The target is a sulfurtransferase TusA family protein.

Target sequence: MSELTQQHDVELDACHLACPMPLLKAKLALNSMPVGAVLKVLATDAGSQRDFRSFAQLAGHSLLHETVEQAVFTYWLRKEC

Starting antibody Fv, numbered sequentially along its heavy (H:) and light (L:) chains: VH: QVQLQESGPGLVKPSQTLSLTCSFSGFSPSISNIVAGWIRQPSGKGLEWLAHIEMEDKAAYNPSLKSRLTISKDTSKNQVSLKITSVTAADTAVYFCARILDSTGAFESWGQGTLVTVSS VL: DIQMTQSTSSLSASVGDRVTITCRASQSISNLLNWYQQKPGKAVKLLIYWADSLQSGVPSRFSGSGSGTDYTLTISSLQQEDFATYFCQQDNRQPYTFGQGTKLEIK

Predicted structure:
């Protein structure tokens, strides 16, 4: 059962990009997505945690889940409006 | 700071292709990682977003003009270009290029615009 | 597409006045609303991003507010150099769209 795996509609690989580039790429991807869709973002810059948490609050999107494994940060963002 | 300058033909005949170039100066290093785009304004009217280009040449277009638009980036010349095919009088406007600032996502830096008139 | 409506096309005011300019989105844009100033023959200038954040170098007399579908730009004490056309713009969803503009005329 994959209940431990967050579902997503679009995946964005932002690994090896320095902040704030992962957030910009994610914002641009969300801009082309419908409400309710989930964006999965992979990043390697640890500063991305603050960027994604702050952006989700600002834009009113849901940061559904975040993980870190082997220095890869993963974020699941649902577009709420 | 970063300066943007549009270059265009001034006058284009109907049915021809309009080619525009945005040159970036005061920028170090390459523009490979910037997001830039084009906005136009017909005389006395509002602003219309046309297209932007991202890293790895990922392009987005206004659907209302998508079949006629091509945006490209030349990192060796620090230029972003726009082509509009099959122009008509409705394409007469001031054309602006602008950079999307990576910390805000807004059109932060604009050129001063170049007028293009479509007339026989 | 998200339509952006600035219901007032022109507005006259005196130096020192408090001026508000409104902008309405046809659907919620999650505070992803920018304000621009345009003067003839000059590059467009970003004033406010994300509804209420002041862009670097912009005078503090400019402020933004609003949420959801309704947004305002406020100039707390109008100056002679503020004669311009002001545009709102949403960047929540492509295609990015602008209001039709509000021309601010100084009496």
């Amino acid at each position: 059962m994959s209940e431990l795996t967050q579902q997503h509609d679009v995946e964005l690989d932002a690994c090896h990009l320095a902040c704030p580039m992962p957030l910009l790429k994610a914002k641009l991807a969300l801009n082309s997505m419908p409400v309710g869709a989930v964006l999965k973002v992979l990043a390697t810059d640890a500063g991305s945690q603050r960027d994604f948490r702050s952006f989700a609050q600002l834009a009113g999107h849901s940061l559904l889940h975040e993980t870190v494994e082997q220095a890869v940060f993963t974020y699941w963002l649902r577009k709420e409006c | 700071q970063v300066q943007l300058q549009e270059s265009g033909p001034g006058l284009v005949k109907p049915s021809q292709t309009l080619s525009l170039t945005c040159s970036f100066s005061g920028f170090s290093p390459s523009i490979s990682n910037i997001v830039a785009g084009w906005i136009r304004q017909p005389s006395g009217k509002g602003l219309e977003w046309l297209a932007h280009i991202e890293m790895e040449d990922k392009a987005a277009y206004n659907p209302s003009l998508k079949s006629r638009l091509t945006i490209s980036k030349d990192t060796s010349k620090n230029q972003v270009s726009l082509k509009i095919t099959s122009v008509t009088a409705a394409d007469t406007a001031v054309y602006f290029c602008a950079r999307i600032l990576d910390s805000t996502g807004a059109f932060e830096s604009w050129g001063q615009g170049t007028l293009v008139t479509v007339s026989s | 597409d998200i339509q952006m409506t600035q219901s007032t096309s022109s507005l006259s005011a005196s130096v020192g006045d408090r001026v508000t300019i409104t902008c309405r989105a046809s659907q919620s844009i999650s505070n992803l609303l920018n304000w621009y100033q345009q003067k003839p023959g000059k590059a467009v200038k970003l004033l406010i991003y994300w509804a209420d954040s002041l862009q670097s170098g912009v005078p503090s007399r400019f402020s933004g507010s609003g949420s959801g579908t309704d947004y305002t730009l406020t100039i707390s004490s109008l100056q002679q150099e503020d004669f311009a056309t002001y545009f709102c713009q949403q960047d929540n969803r492509q295609p990015y769209t602008f209001g039709q503009g509000t021309k601010l005329e100084i009496k």

All structures and outcomes here are computed, and none has been confirmed by experiment.

## Trial 1

What does L:L32I in CDR-L1 do to the starting design?

Prediction: Predicted affinity decreases sharply. L:L32 rests against A59 in a target loop, and the variant cannot be placed reliably on the target. Isoleucine is similarly hydrophobic but branches closer to the backbone, so shape may matter here.

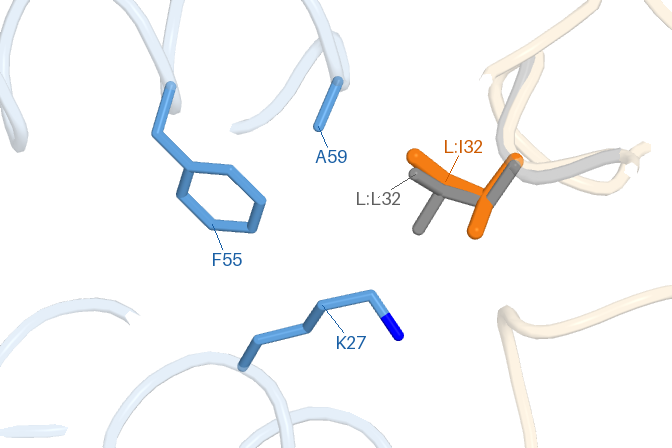
L:L32I near target K27, F55 and A59, with the old side chain gray, the new one orange and target residues blue. In every panel, a dashed line is a polar contact in that particular model; some don't hold up in repeat predictions, and the text doesn't count them.

## Trial 2

How does L:Q94S in CDR-L3 fare?

Prediction: The mutation is computed to be strongly unfavorable. L:Q94 and target N31 share a hydrogen bond between their backbones. Serine could keep that bond in principle, so the contact does not explain the loss.

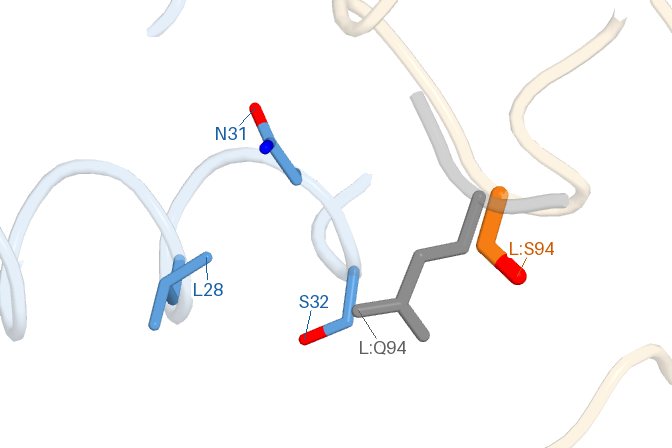
L:Q94S overlaid on the earlier pose, with target L28, N31 and S32.

## Trial 3

What happens when CDR-L3 takes both L:N92A and L:R93L?

Prediction: Predicted binding is greatly reduced. The backbone of L:N92 hydrogen-bonds to target K79, while L:R93 puts a positive charge near that same lysine. Removing the like charge is not enough in this pair. Nonpolar side chains may suit the spot poorly, but neither mutation is isolated.

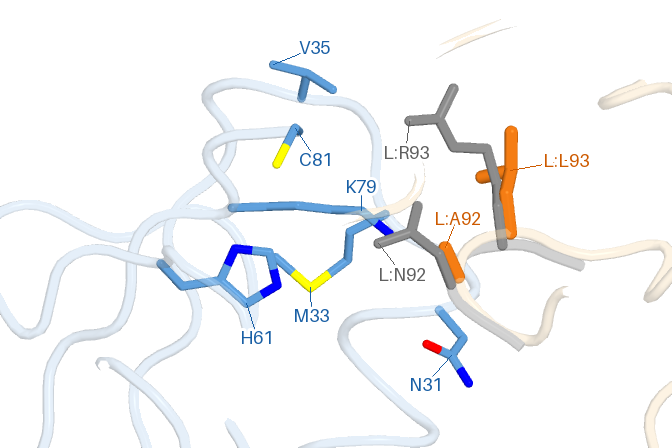
L:N92A and L:R93L overlaid on the earlier pose, with target N31, M33, V35, H61, K79 and C81.

## Trial 4

What is the effect of L:N31K together with L:N92Y?

Prediction: Predicted affinity falls steeply. L:N31 in CDR-L1 hydrogen-bonds to the backbone of target L58, a link that the longer lysine may lose. Tyrosine meanwhile adds bulk near target K79. With no dependable model of this complex, the two effects cannot be separated.

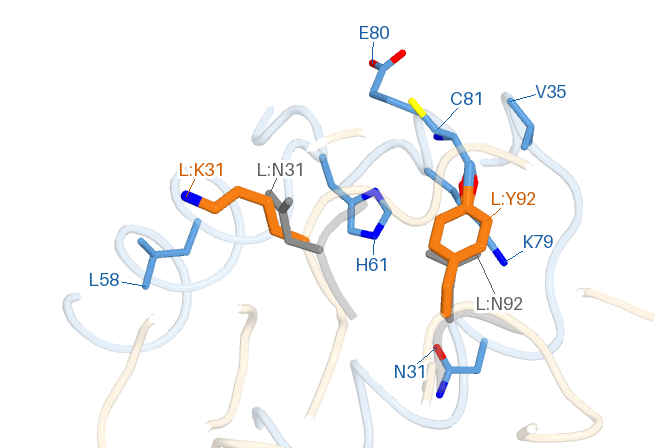
L:N31K and L:N92Y among target residues including L58, H61, K79 and E80.

## Trial 5

How does the design respond to H:E54Y with L:N92Y?

Prediction: The pair is computed to be highly unfavorable. H:E54 in CDR-H2 lies against L28 on a target helix, where an aromatic ring may be too bulky. L:N92, beside target K79, changes as well, so the cause remains uncertain.

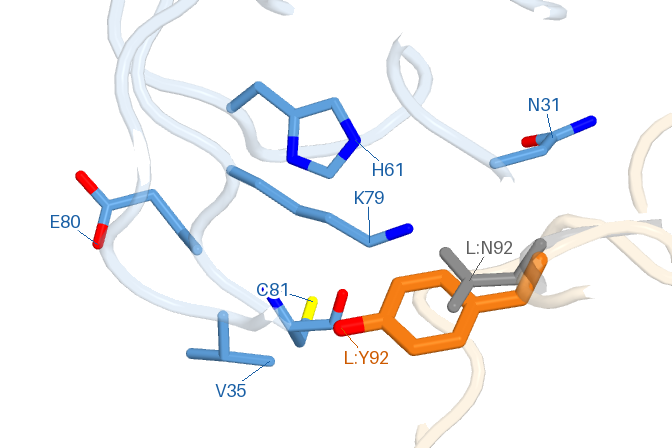
L:N92Y overlaid on the earlier pose, near target H61, K79, E80 and C81.

## Trial 6

What follows from combining H:S103Y and L:N92R?

Prediction: There is a large decrease in predicted affinity. H:S103 in CDR-H3 only grazes target P20, and tyrosine needs much more room. Arginine at L:92 would add positive charge near target K79. Crowding and repulsion are both plausible, though the new contacts are unknown.

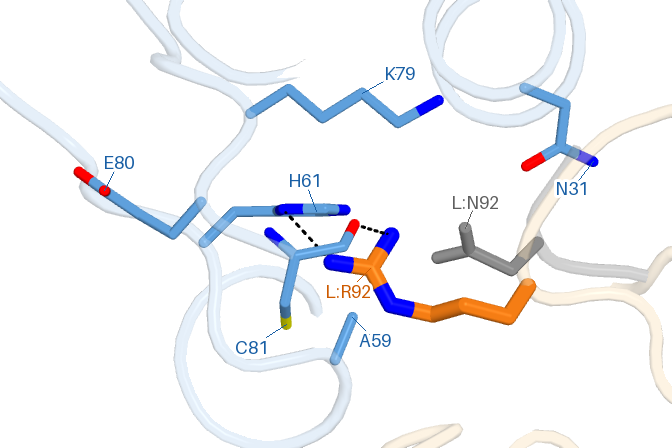
L:N92R with target N31, A59, H61, K79, E80 and C81.

## Trial 7

What does L:D91Q in CDR-L3 do on its own?

Prediction: Predicted binding is severely reduced. L:D91 forms a salt bridge with target K27, and its backbone hydrogen-bonds to target K27 and N31. Glutamine is longer and neutral, so losing the charge pair is a likely cause.

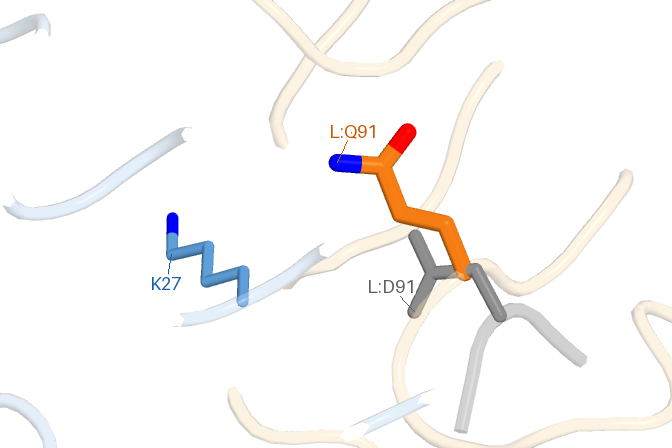
L:D91Q beside target K27.

## Trial 8

How do H:E54D and H:G105E perform together?

Prediction: They are computed to be very unfavorable. Aspartate keeps the charge of H:E54 but has less reach toward target L28. H:G105 in CDR-H3 makes faint contact with target L24 and K27. A glutamate there could in principle pair with the lysine, but there may be no room for it.

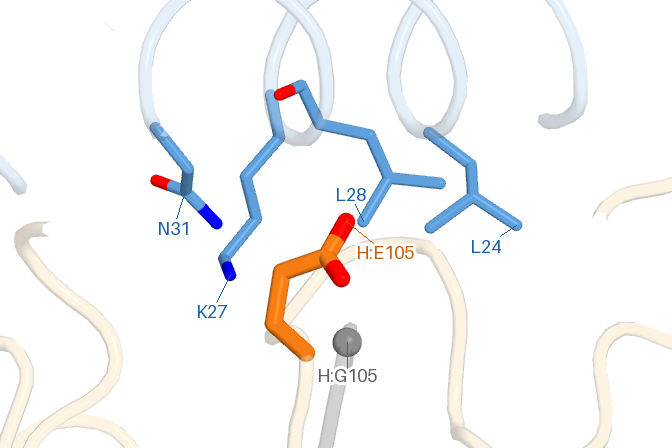
H:G105E overlaid on the earlier pose, with target L24, K27, L28 and N31.

## Trial 9

What is the result of L:L32T?

Prediction: Predicted affinity drops far below that of the running best. Threonine offers less hydrophobic surface to target A59 than leucine does. Like isoleucine, it branches at the beta carbon, which supports the idea that leucine's shape and reach suit this position.

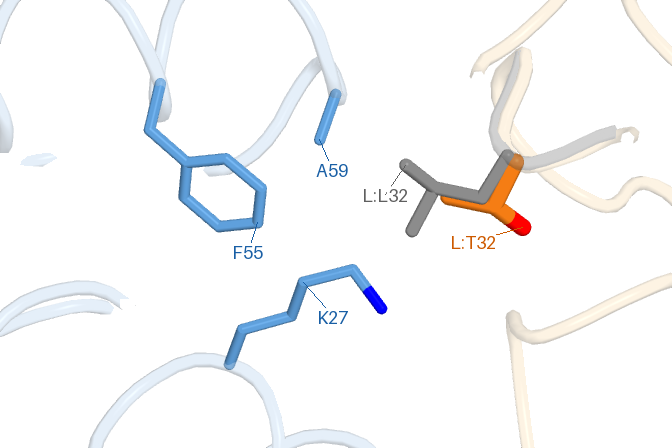
L:L32T overlaid on the earlier pose, with target K27, F55 and A59.

## Trial 10

What comes of pairing H:M55P with L:N92Y?

Prediction: Predicted binding is much reduced. H:M55 in CDR-H2 nestles against M21 and K25 on a target helix. Proline lacks that long, flexible side chain and may reshape the loop. The tyrosine near target K79 again comes with a partner, so its own effect is unresolved.

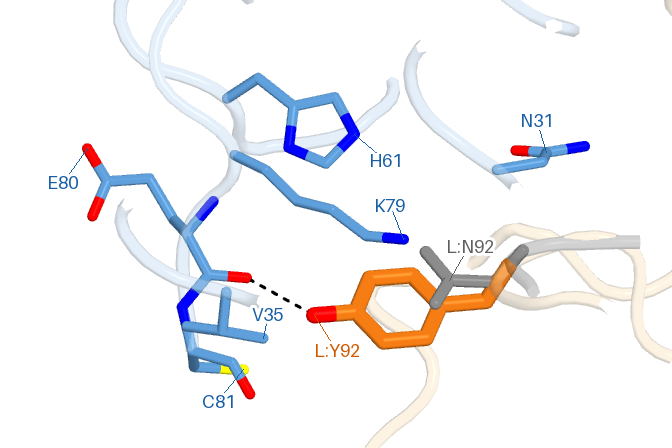
L:N92Y with target N31, V35, H61, K79, E80 and C81.

## Trial 11

How does L:W50S with L:N92T compare with the running best?

Prediction: The combination is computed to be far less favorable. L:W50 in CDR-L2 leans on target L58, and serine probably cannot replace that broad hydrophobic contact. Threonine at L:92 might also disturb the backbone hydrogen bond to target K79.

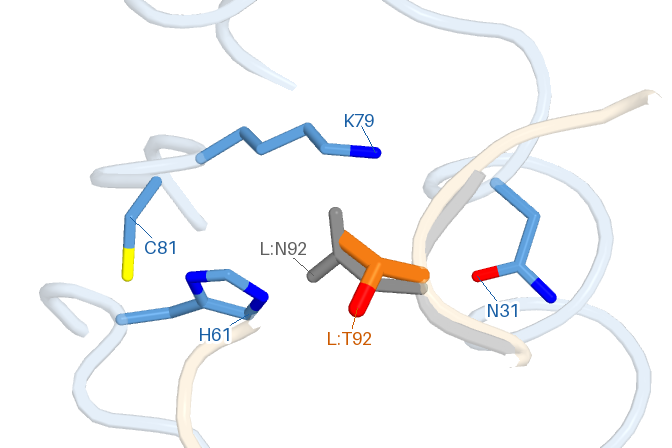
L:N92T overlaid on the earlier pose, with target N31, H61, K79 and C81.

## Trial 12

What do H:N33D and H:G105Q do together?

Prediction: Predicted affinity decreases. H:N33 in CDR-H1 just brushes target M21, and H:G105 does the same with target L24 and K27. A new charge beside methionine or added bulk at the glycine could be responsible, but the variant's placement is too uncertain to tell.

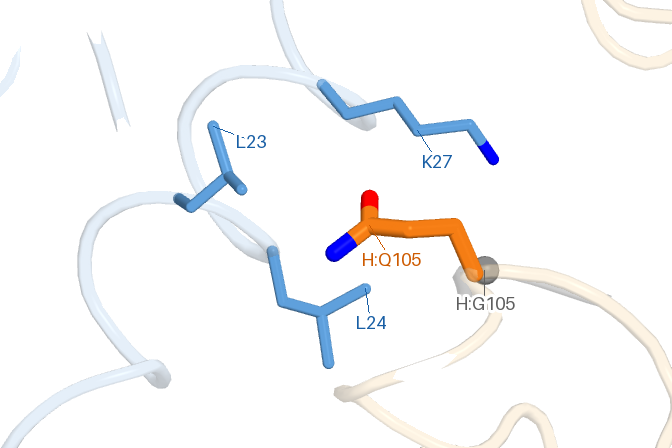
H:G105Q with target L23, L24 and K27.

## Trial 13

What about H:G105D alone?

Prediction: Predicted binding is heavily reduced, despite the prospect of an acid pairing with nearby target K27. This trial isolates the position and agrees with the glutamate and glutamine pairs. Glycine may be needed for a close approach to the target helix or for the shape of CDR-H3.

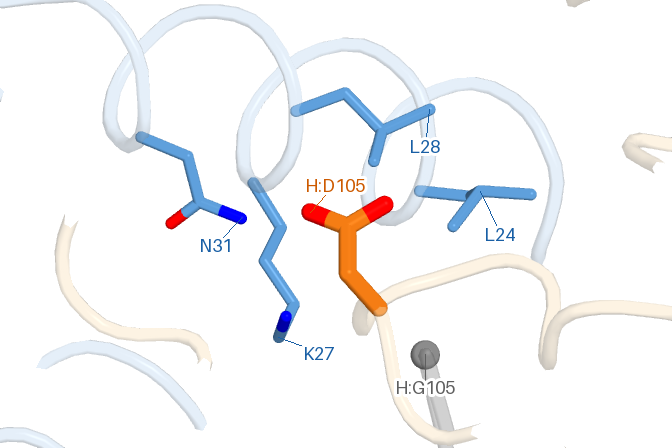
H:G105D overlaid on the earlier pose, with target L24, K27, L28 and N31.

## Trial 14

How do L:D91W and L:R93K affect the design?

Prediction: Predicted affinity decreases by a wide margin. Tryptophan is bulky and cannot make the salt bridge from L:D91 to target K27, while lysine keeps a positive charge near target K79. Given trial 7, the lost aspartate is the likelier cause.

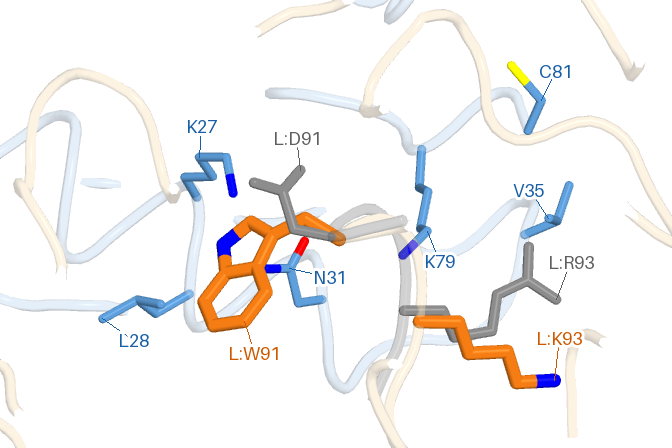
L:D91W and L:R93K overlaid on the earlier pose, near target K27, L28, N31 and K79.

## Trial 15

What does L:R93N do by itself?

Prediction: Predicted binding is improved, and this variant replaces the starting design as the running best. Arginine holds a like charge close to target K79, whereas the neutral asparagine only skims target N31, M33, K79 and C81. L:S28 in CDR-L1 also gains contact with target C81. Relief of repulsion probably contributes, although the pair in trial 3 shows that removing this charge does not guarantee a gain.

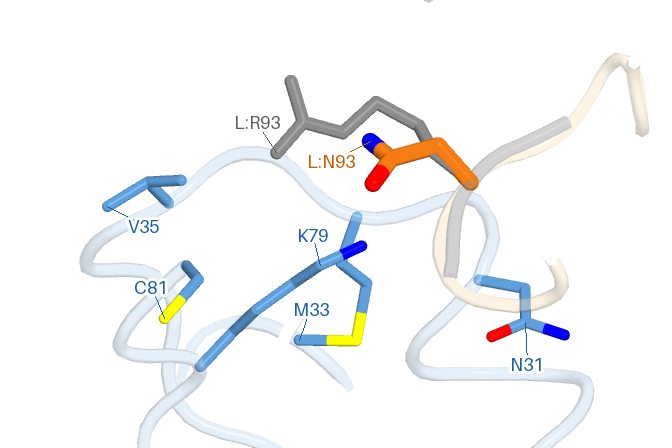
L:R93N with target N31, M33, V35, K79 and C81.

## Trial 16

With L:R93N in place, what is the effect of H:L101S and L:N92Y?

Prediction: Predicted affinity increases greatly, and both mutations join the running best. L:Y92 keeps the backbone hydrogen bond to target K79 and lies against target H61, K79 and E80. It also trades the asparagine's hydrogen bond to the backbone of target C81 for one to the backbone of target E80. New hydrogen bonds link L:S28 to the target C81 backbone, L:D91 to target N31, and L:N93 to target K79.

In CDR-H3, H:101 makes only glancing contact with target L24 as either leucine or serine. The contacts point toward the tyrosine, but no variant isolates it. Its poor showing in trials 4, 5 and 10 may reflect the partner mutations or the arginine then at L:93.

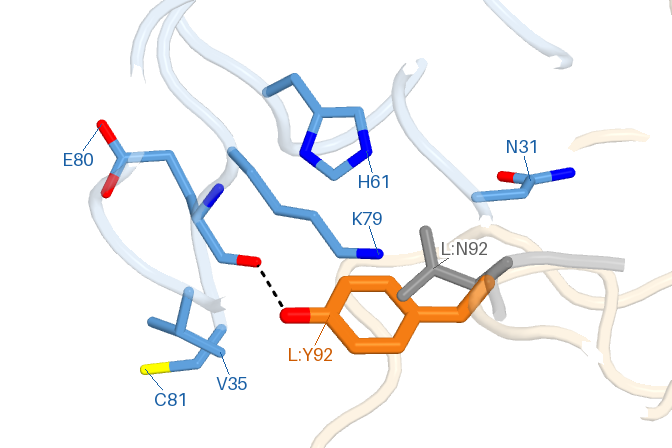
L:N92Y with target N31, V35, H61, K79, E80 and C81.

## Trial 17

What happens on adding H:D102W and L:D91Y?

Prediction: The pair is computed to be strongly unfavorable, so the running best stays. H:D102 in CDR-H3 sits against target P20 and M21, where tryptophan may be too large despite the nonpolar surface. Tyrosine at L:91 gives up the salt bridge to target K27 and may disrupt hydrogen bonding to target N31.

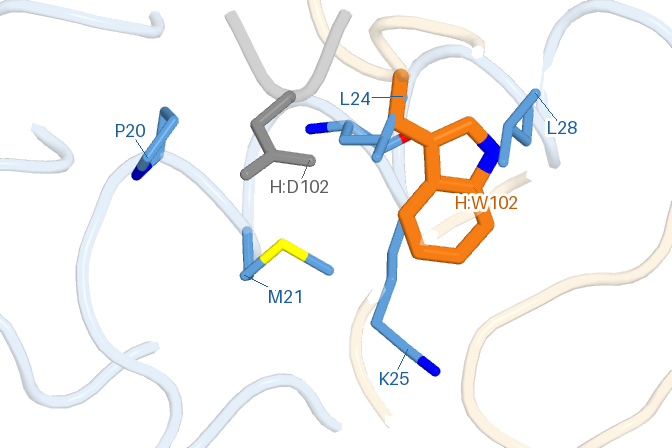
H:D102W overlaid on the earlier pose, with target P20, M21, L24, K25 and L28.

## Trial 18

How does L:D91Q fare in the present running best?

Prediction: Predicted binding is again greatly reduced. The side chain of L:D91 now hydrogen-bonds to target N31 as well as pairing with target K27, and no reliable complex emerges with glutamine. The contacts gained nearby apparently cannot make up for the aspartate.

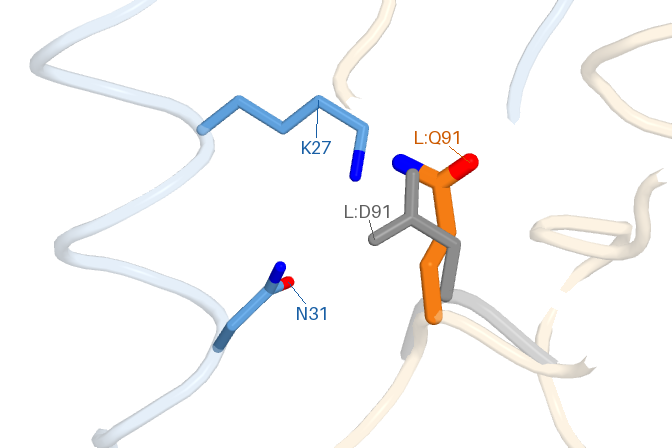
L:D91Q overlaid on the earlier pose, with target K27 and N31.

## The final design

The best design overall comes from trial 16 and carries H:L101S, L:N92Y and L:R93N. Its predicted binding is far better than that of the start, and its interface is modelled with confidence.

Final sequence: VH: QVQLQESGPGLVKPSQTLSLTCSFSGFSPSISNIVAGWIRQPSGKGLEWLAHIEMEDKAAYNPSLKSRLTISKDTSKNQVSLKITSVTAADTAVYFCARISDSTGAFESWGQGTLVTVSS VL: DIQMTQSTSSLSASVGDRVTITCRASQSISNLLNWYQQKPGKAVKLLIYWADSLQSGVPSRFSGSGSGTDYTLTISSLQQEDFATYFCQQDYNQPYTFGQGTKLEIK

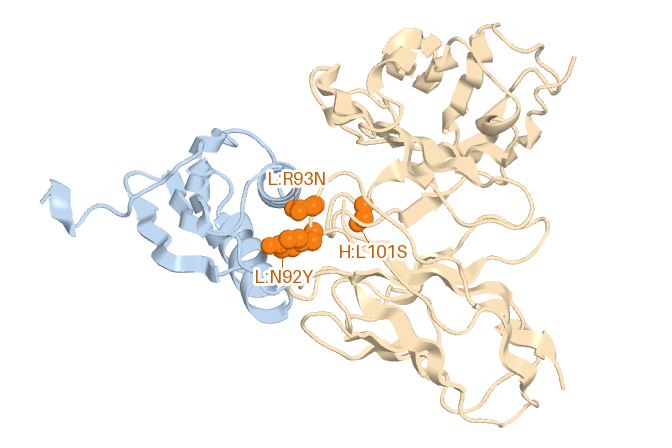
The whole final complex, with the target pale blue, the binder pale orange and side chains that differ from the start as orange spheres.

## What the predictions favor

The predictions favor an interface centered on CDR-L3, with aspartate at L:91 to pair with target K27, and with L:Q94 and L:Y96 hydrogen-bonding to target N31. Near target K79, they favor a neutral, polar asparagine at L:93. Alongside that asparagine and H:S101, they favor tyrosine at L:92, lying against target H61, K79 and E80.

Hydrophobic contacts flank this center, with L:L32 on target A59 and H61, and L:W50 on target F55 and L58. In the heavy chain, H:V35 and H:E54 meet target L28, H:M55 meets target M21 and K25, and H:D102 meets target P20 and M21.

Single mutations argue against neutralizing L:D91, shortening L:Q94, placing a beta-branched residue at L:32 or replacing H:G105 with an acid. Less directly, paired mutations caution against shrinking L:W50, putting proline at H:55, or adding aromatic bulk at H:54 or H:102. The predictions also favor keeping positive charge away from target K79.